# Side chains at the interface: a minibinder for a bacterial oxidoreductase

The starting design was a 93-residue minibinder that laid its strands, a helix and its chain ends against a mostly helical surface of a bacterial oxidoreductase. All structures and binding effects described here were computed, and none was measured.

Target sequence: MQKIIKDREIVDDNWQHLDDEAALVAGNITVSITRWQEQHETLSRHEGGLGIRLSGDDPLEEIVPDLDRFQLVVLLFPVFTDGRCYSYARLLRDRYHFKGEIRAQGDVLYDQLFYMSQCGINSFELANPNRLVQALAAFDAFSESYQATVLRPEPLYRRR

Starting binder sequence: GGLTSFKGVTKEEAEKIIRDYKKKSKKPLMVFVDVIDKKGKIHNFVALSTDNPKLKKRFYSFGNNAKNLEELFKKVKEVDDIEEIDVTILELR

This is the structural model for those sequences.
């Protein structure tokens, strides 16, 4: 069972990401948008938690009618500079009012966690899972520095 | 604070919002423009307000990312049959 950062805590991940060819299993599962579209009726009967994975190449608009069925949306970052899924996070929260978990997966670097969280992403599978403690510490430090340089222009040491 | 959203704006309003924000802000910006066309298709565009090489290395991308704000405005203008535009502006460190 892998560990992830969720809501600024390190927690056990209780989701299973199923490849398109994998048999359905009990519990909390995610599937690709392609698998969802091809097996919609079967997946709709799944009794565990259901999540969907998509990248910036995938048409978010095609799953909007089904958002109330998902407890988790996984946004794939195939490279850390791909900004398209930041937009998808904003749309999910602001336009489509998705209240479930939004997760970043793939090439997820620790110094981007704060900006991802500002866009509505609240859980993170890091590119290097051995660095979760360092990443969370960096996330907290980045948030503090951001407040000092963007939100409160006085130096951080003067906030104490 | 550091992130501001403007929903359901016109092309002209989006450009004005972004230019006015850049003029008043002392921080580099990451600008998101999400265009929904009348067929319901989402066209998402992202650009930085700065040529700062450290920020471009972190956030410059391929695909729908624009090289600068002027390219972003051009890409938005090229979308046919626009239904809605959402603008999100994130101030960077």
């Amino acid at each position: 069972m892998q560990k992830i950062i969720k809501d600024r805590e390190i927690v056990d991940d209780n989701w299973q990401h199923l490849d398109d060819e994998a048999a359905l299993v009990a519990g909390n599962i995610t599937v690709s948008i392609t698998r969802w579209q091809e097996q919609h009726e079967t997946l709709s009967r799944h009794e565990g938690g259901l999540g969907i994975r998509l990248s910036g190449d995938d048409p978010l608009e095609e799953i909007v009618p089904d958002l109330d069925r998902f407890q988790l949306v996984v946004l794939l970052f195939p490279v850390f500079t791909d900004g398209r899924c930041y937009s998808y996070a904003r749309l999910l929260r602001d336009r489509y009012h998705f209240k479930g978990e939004i997760r970043a997966q793939g090439d997820v670097l620790y110094d981007q966690l704060f900006y991802m969280s500002q866009c509505g992403i609240n859980s993170f599978e890091l590119a290097n899972p051995n660095r979760l403690v360092q990443a969370l510490a960096a996330f907290d430090a980045f948030s503090e520095s951001y407040q000092a340089t963007v939100l409160r222009p006085e130096p951080l040491y003067r906030r104490r | 604070g550091g992130l501001t959203s403007f929903k359901g704006v016109t092309k002209e309003e989006a450009e004005k919002i972004i230019r006015d924000y850049k003029k008043k802000s002392k921080k580099p910006l990451m600008v998101f423009v999400d265009v929904i066309d009348k067929k319901g298709k989402i066209h998402n565009f992202v650009a930085l307000s700065t040529d700062n090489p450290k920020l471009k290395k972190r956030f410059y991308s391929f695909g729908n990312n624009a090289k600068n704000l002027e390219e972003l405005f051009k890409k938005v203008k090229e979308v046919d049959d626009i239904e809605e535009i959402d603008v999100t502006i994130l101030e960077l460190r």

In the middle of the interface, binder Phe32 rested on target Tyr86, Ser87 and Cys119. To one side, binder Ile36 and Glu84 met target Arg95, while binder Ile42 lay against target Leu60, Glu61 and Leu91. To the other, the binder's chain ends reached target Tyr115, Gln118 and Tyr146.

Each candidate carried one or two replacements and was compared with the template, meaning the best design up to that point.

## 1. E84M

The complex between the target and the E84M variant was predicted to hold about as tightly as the template's. Binder Glu84, on strand 4, had formed a salt bridge with target Arg95, and methionine packed against that arginine instead. Arginine offers a hydrocarbon stem as well as a charged tip, so one kind of contact may have compensated for the other. The template kept Glu84.

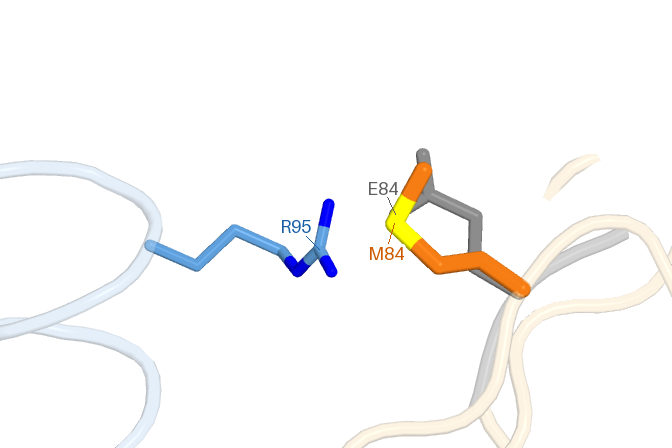
E84M beside target Arg95, with the old side chain in gray, the new one in orange and the target in blue. In every panel, a dashed line is a polar contact in that particular model; the text goes by what most predictions agree on, which may be fewer bonds.

## 2. D34S+T88Y

With D34S+T88Y swapped in, the design ended up a weaker predicted binder and was set aside. On binder strand 2, Ser34 still touched target Leu91 but lacked the aspartate's hydrogen bond to target Ser87. On strand 4, binder Tyr88 lay against target Arg90, as threonine had. Binder Leu3 also lost contact with target Cys119. Either serine's shorter reach or tyrosine's bulk could have been responsible.

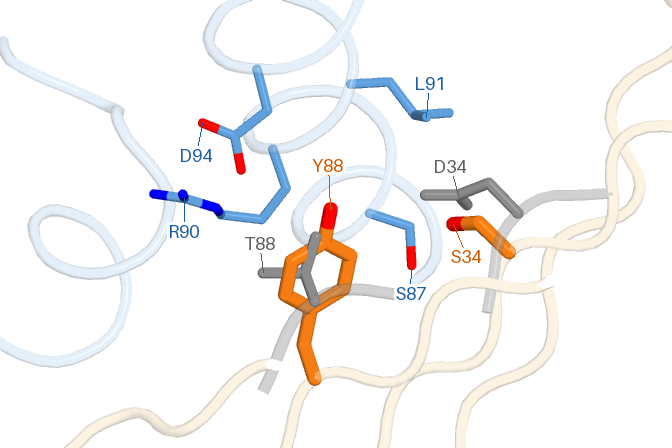
D34S+T88Y with target Ser87, Arg90, Leu91 and Asp94.

## 3. I42E+N65E

Relative to the template, I42E+N65E weakened the modelled association and was not kept. On binder strand 3, Glu42 gave up isoleucine's packing against target Leu60, Glu61 and Leu91 to pair with target Arg95. The binder shifted, and its Glu84 lost the salt bridge to that arginine.

Binder Asn65, in a loop, had only grazed target Thr81. Glutamate there gained a salt bridge to target Arg84 and a hydrogen bond to the backbone of target Gly83, but sat near the like charge of target Asp82. The new polar contacts apparently did not repay the lost interactions and added repulsion.

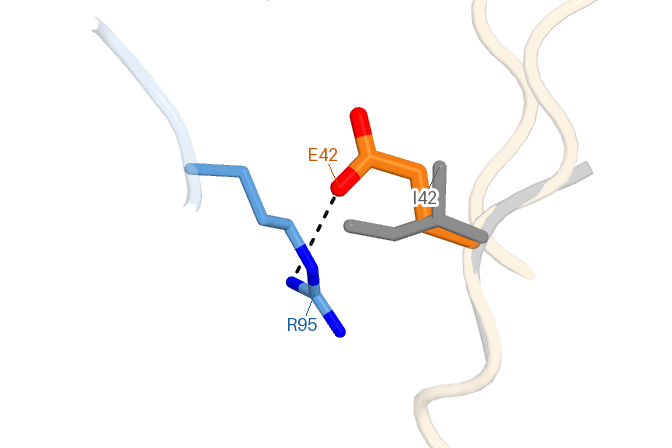
I42E near target Arg95, with the old binder laid onto the new pose.

## 4. L3Q

The L3Q variant looked, by prediction, like a worse binder than the template. Binder Leu3, on strand 1, had nestled against target Arg90, Gln118 and Cys119. Glutamine exchanged that packing for a hydrogen bond to the backbone of target Gln118, and binder Arg93 lost its hydrogen bond to target Ser145. The site seemed better served by a nonpolar side chain, and leucine stayed.

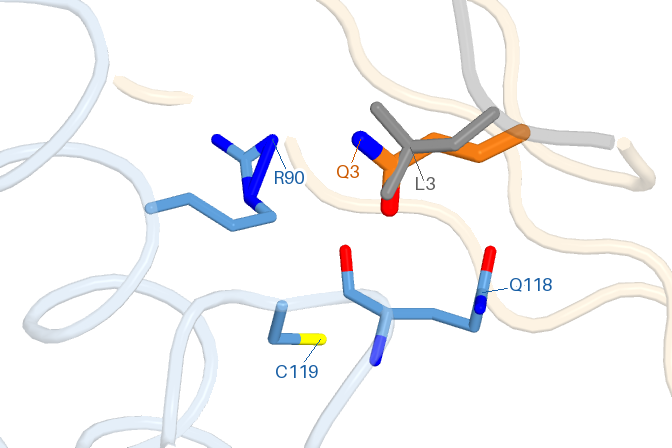
L3Q among target Arg90, Gln118 and Cys119.

## 5. K41E+D86E

The next candidate, K41E+D86E, hurt predicted binding severely and was discarded. Both binder positions had been marginal, with Lys41 on strand 3 brushing target Glu61, and Asp86 on strand 4 brushing target Leu91 and Arg95. The variant could not be placed reliably on the target. A negative charge near target Glu61 may have been unfavorable, but such light contacts did not explain so large a loss.

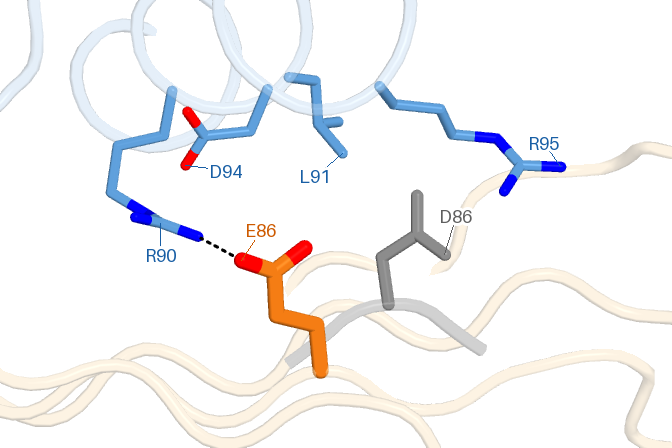
D86E with target Arg90, Leu91, Asp94 and Arg95.

## 6. F32N

There was reason to expect that F32N made binding far weaker. Binder Phe32, on strand 2, had covered target Tyr86, Ser87 and Cys119, and with asparagine no dependable arrangement of the complex emerged. A small amide offers less packing surface and is costly to bury without hydrogen-bond partners, which probably made it a poor match for this central patch. The template was unchanged.

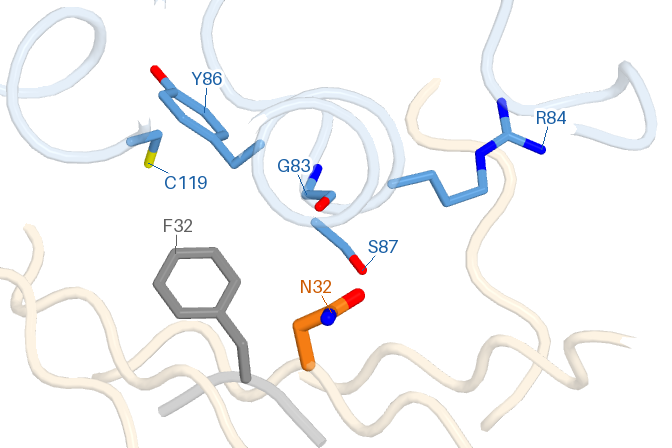
F32N with target Gly83, Arg84, Tyr86, Ser87 and Cys119.

## 7. G2K+K41N

The complex with the G2K+K41N variant was predicted to hold far less tightly than the template's, and the pair was dropped. The backbone of binder Gly2, in the N-terminal loop, had hydrogen-bonded to target Tyr146, while binder Lys41 had skimmed target Glu61. The variant's position was too uncertain to read new contacts. Candidate 5 had also removed Lys41, which raised suspicion about that change, but neither candidate isolated it.

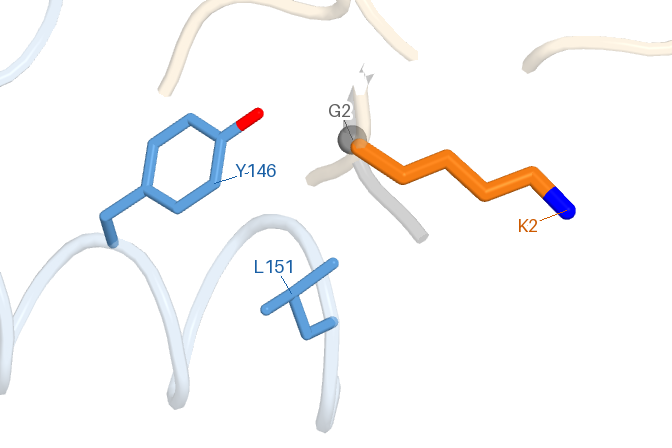
G2K near target Tyr146 and Leu151, with the variant laid onto the earlier design's pose.

## 8. Y60I+L90I

Swapping in Y60I+L90I left predicted binding much like the template's. On binder helix 2, Tyr60 had made a backbone hydrogen bond to target Thr81, which Ile60 scarcely reached. On binder strand 4, Ile90 preserved leucine's packing against target Tyr115 but not against target Gln118. Keeping a similarly sized hydrocarbon on the tyrosine may have been enough. Neither replacement was carried forward.

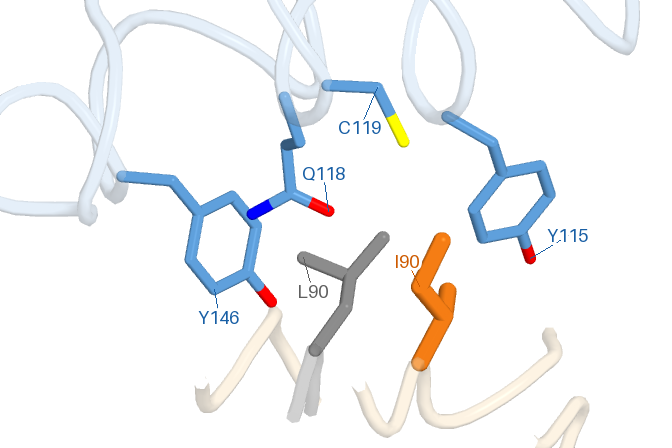
L90I with target Tyr115, Gln118, Cys119 and Tyr146.

## 9. L92A

Compared with the template, L92A weakened the computed association. Binder Leu92, in the C-terminal loop, had leaned on target Tyr115, whereas alanine's methyl group hardly met it. The likely cost was lost nonpolar contact with the aromatic side chain, and the template retained leucine.

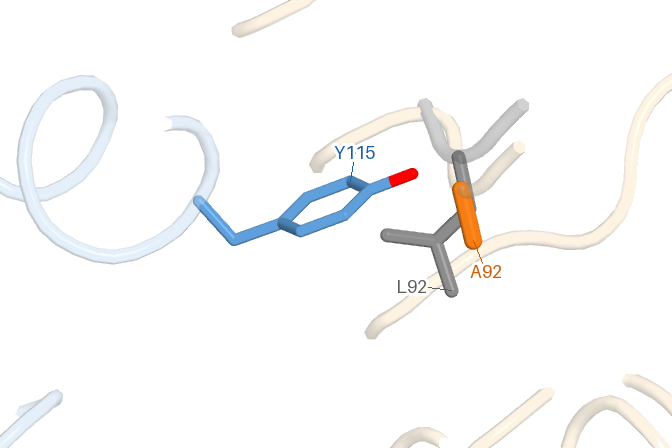
L92A beside target Tyr115.

## 10. F32M

The F32M variant looked like a far better binder in the predictions, and it became the template. Binder Met32 touched target Tyr86, Ser87 and Cys119, just as phenylalanine had, and binder Arg93 gained packing against target Tyr146.

Since position 32 kept the same partners, the contacts alone did not account for the size of the gain. Flexible methionine may have fitted the helical surface better than a rigid ring while preserving the nonpolar character that asparagine lacked.

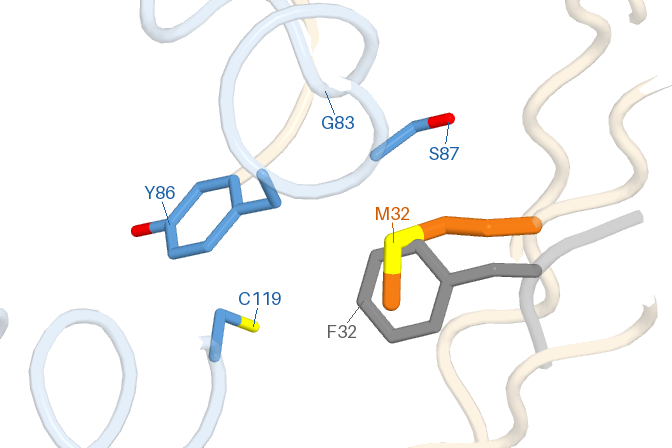
F32M with target Gly83, Tyr86, Ser87 and Cys119.

## 11. G2N+S61G

Next came G2N+S61G, which did not appreciably change predicted binding and was not adopted. Binder Asn2 packed against target Tyr146 in place of glycine's backbone hydrogen bond. On helix 2, binder Ser61 only brushed target Phe80 in this template, and Gly61 made similarly faint contact with target Tyr86 and Gln112. One position traded contacts, and the other apparently had little to lose.

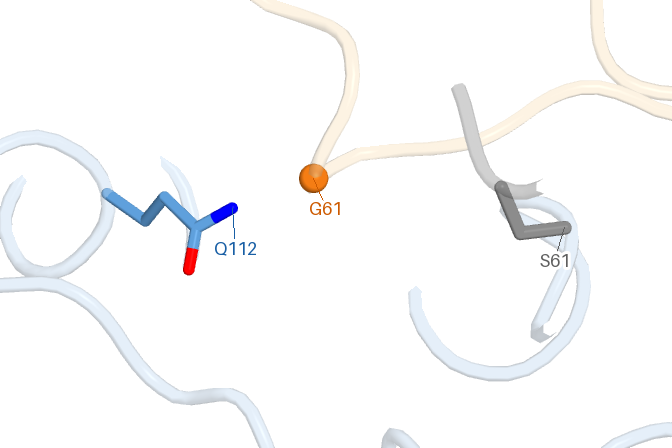
S61G near target Gln112, with the old binder laid onto the new pose.

## 12. T4Y+K7W

There were grounds to expect much weaker binding from T4Y+K7W, so the template stood. Both replacements lay on binder strand 1. Thr4 had no stable partner, whereas tyrosine reached target Pro153. Binder Lys7 had hydrogen-bonded to the backbone of target Asp94, whereas tryptophan lay against target Asp94 and Pro155. Binder Asn64 also gained contact with target Asp82.

Added contact thus did not ensure a better prediction. Losing lysine's hydrogen bond and positive charge beside an aspartate may have mattered, as may the burden of accommodating large rings.

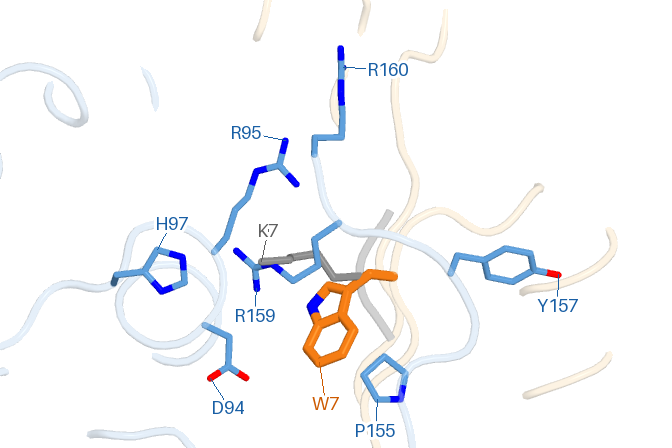
K7W with surrounding target residues including Asp94, Arg95, His97 and Pro155.

## 13. L90T

The L90T complex was computed to hold far less tightly than the template's. Binder Leu90 had rested on target Tyr115 and Gln118, and the variant yielded no trustworthy placement. Isoleucine, which also branches at the beta carbon, had been tolerated in candidate 8, so threonine's smaller size and polar hydroxyl were likelier causes than its branching. Leucine remained.

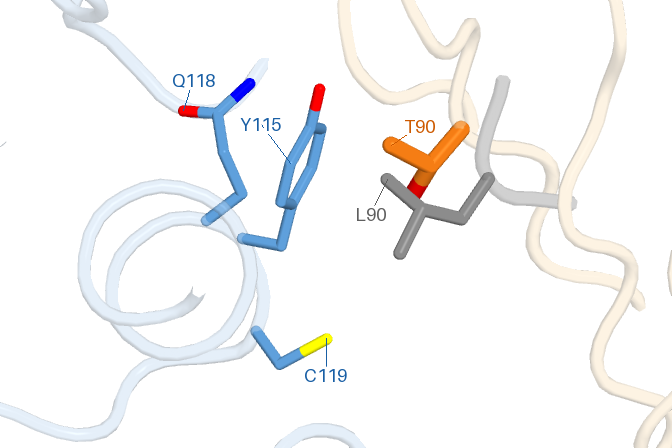
L90T with target Tyr115, Gln118 and Cys119.

## 14. R93E

With R93E swapped in, the design was predicted to bind about as well as the template. At the binder's C-terminus, glutamate kept the backbone hydrogen bond to target Tyr115 and the packing against target Tyr146. It lost arginine's contact with target Phe142 and hydrogen bond to target Ser145. Tolerance of a charge reversal suggested that the retained contacts, which need no particular charge, mattered more. The template kept Arg93.

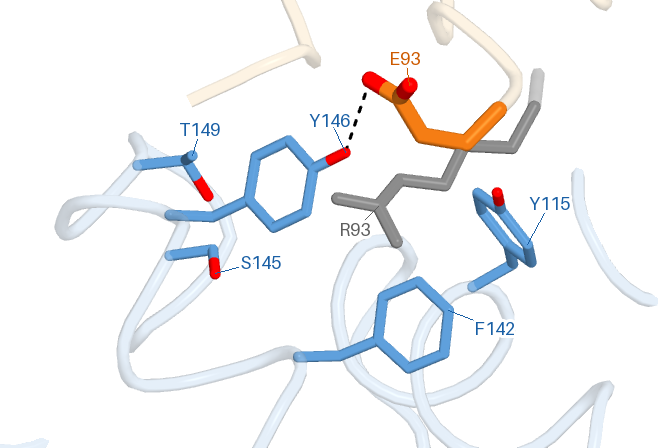
R93E with target Tyr115, Phe142, Ser145, Tyr146 and Thr149.

## 15. L92R

Relative to the template, L92R greatly weakened the predicted association and was rejected. Where leucine had packed against target Tyr115, binder Arg92 made only glancing contact with it and with target Gln112. The binder moved, losing the hydrogen bond from its Lys7 to target Asp94, the contact of its Met32 with target Ser87, and a salt bridge from its Asp86 to target Arg95. Together with L92A, this suggested that position 92 needed both reach and nonpolar character.

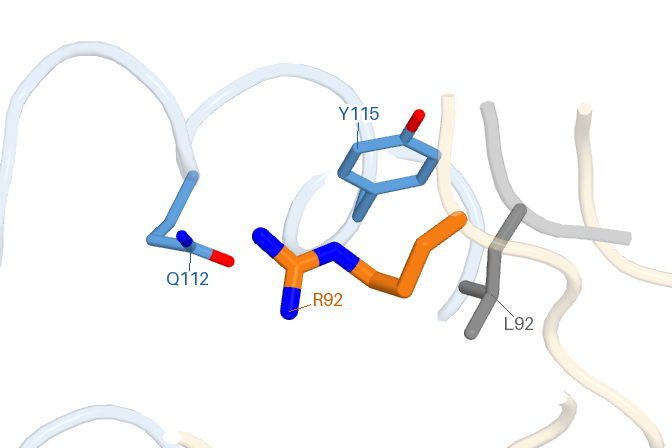
L92R beside target Gln112 and Tyr115.

## 16. N44V+V46L

The N44V+V46L variant looked like a better binder in the calculations, and both strand 3 replacements joined Met32 in the template. Binder Asn44 had been packing against target Arg84, while Val44 also engaged target Ser87 and Tyr88. Binder Leu46 kept valine's contact with target Gly83 and extended to target Arg84. Elsewhere, binder Ile42 gained target Tyr96, and binder Met32 lost target Ser87.

Valine suits a strand, and a longer leucine can fill space over a glycine, so closer nonpolar packing was a plausible explanation. Neither replacement was tested alone.

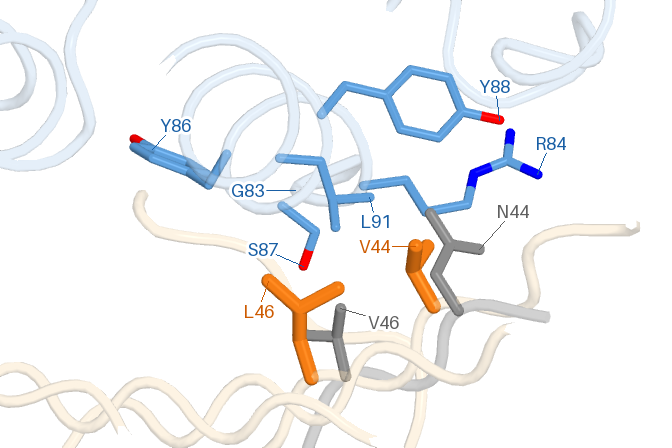
N44V+V46L with target Gly83, Arg84, Tyr86, Ser87, Tyr88 and Leu91.

## 17. V44N+Y60F

The next pair, V44N+Y60F, hurt predicted binding and was not retained. Restored binder Asn44 only grazed target Arg84, Ser87 and Tyr88, where valine had packed, and binder Ile42 lost target Tyr96. Binder Phe60, like the tyrosine before it, remained at the fringe near target Thr81. New hydrogen bonds from binder Ser5 to target Asp94 and from binder Arg58 to the backbone of target Asp111 did not compensate. This supported a role for binder Val44, although Y60F could have contributed.

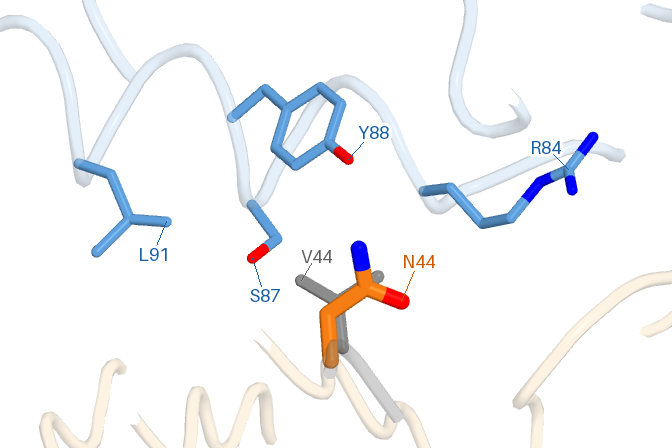
V44N with target Arg84, Ser87, Tyr88 and Leu91.

## 18. I36D+Y60I

There was reason to expect that I36D+Y60I made binding far weaker, and the template stayed. Binder Ile36, on strand 2, had lain against target Arg95, while binder Tyr60 had lightly touched target Phe80 and Thr81. No reliable complex emerged for the variant. Because Y60I had been tolerated in candidate 8, albeit in another background, suspicion fell on I36D. A short carboxylate may have been a poor substitute for hydrocarbon packing, even beside an arginine.

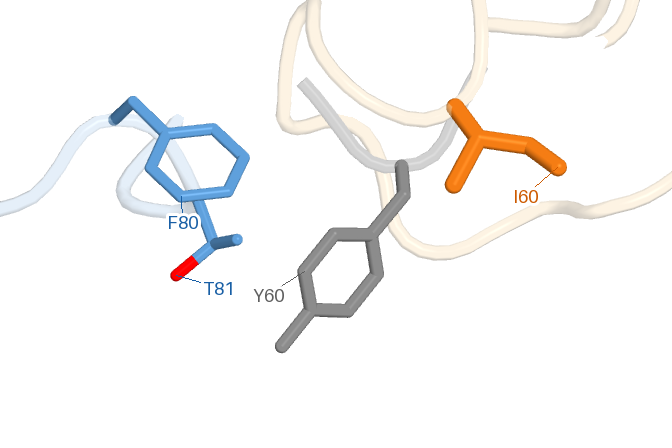
Y60I beside target Phe80 and Thr81.

## The resulting design

The best design carried F32M+N44V+V46L. It was predicted to bind far better than the starting design, and its interface was modelled with confidence.

Final binder sequence: GGLTSFKGVTKEEAEKIIRDYKKKSKKPLMVMVDVIDKKGKIHVFLALSTDNPKLKKRFYSFGNNAKNLEELFKKVKEVDDIEEIDVTILELR

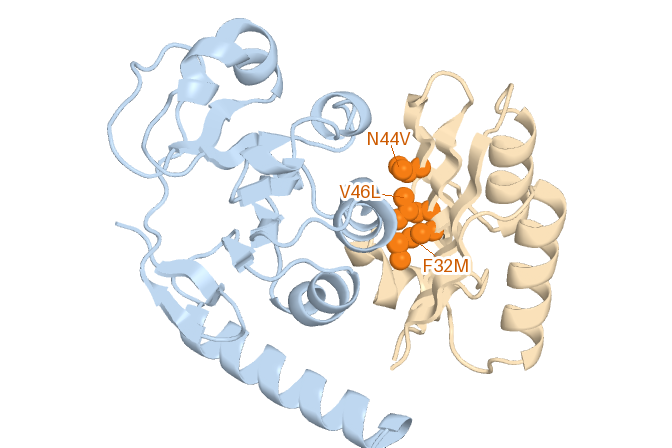
The whole final complex, with the target in pale blue, the binder in pale orange and the side chains changed by F32M+N44V+V46L as orange spheres.

## What this target wants from a binder

The predictions favored well-fitted nonpolar side chains laid across the target's helices. At binder position 32, facing target Tyr86 and Cys119, methionine did best of those tried. Binder Val44 and Leu46 together suited the helix running from target Gly83 to Tyr88. Target Tyr115 favored leucine or isoleucine at binder position 90 and leucine at 92, while binder Leu3 suited target Arg90, Gln118 and Cys119.

On the less direct evidence of paired replacements, the predictions also favored keeping binder Ile36 and Ile42, the hydrogen bonds of binder Lys7 and Asp34, and perhaps binder Lys41. Binder positions 84 and 93 each accepted a different chemistry, and 2, 60 and 61 tolerated change in some pairings.

The changes to avoid, by these predictions, were putting polar or charged groups at the nonpolar packing sites, trimming the side chains that met target Tyr115, and adding large aromatic rings together at binder positions 4 and 7.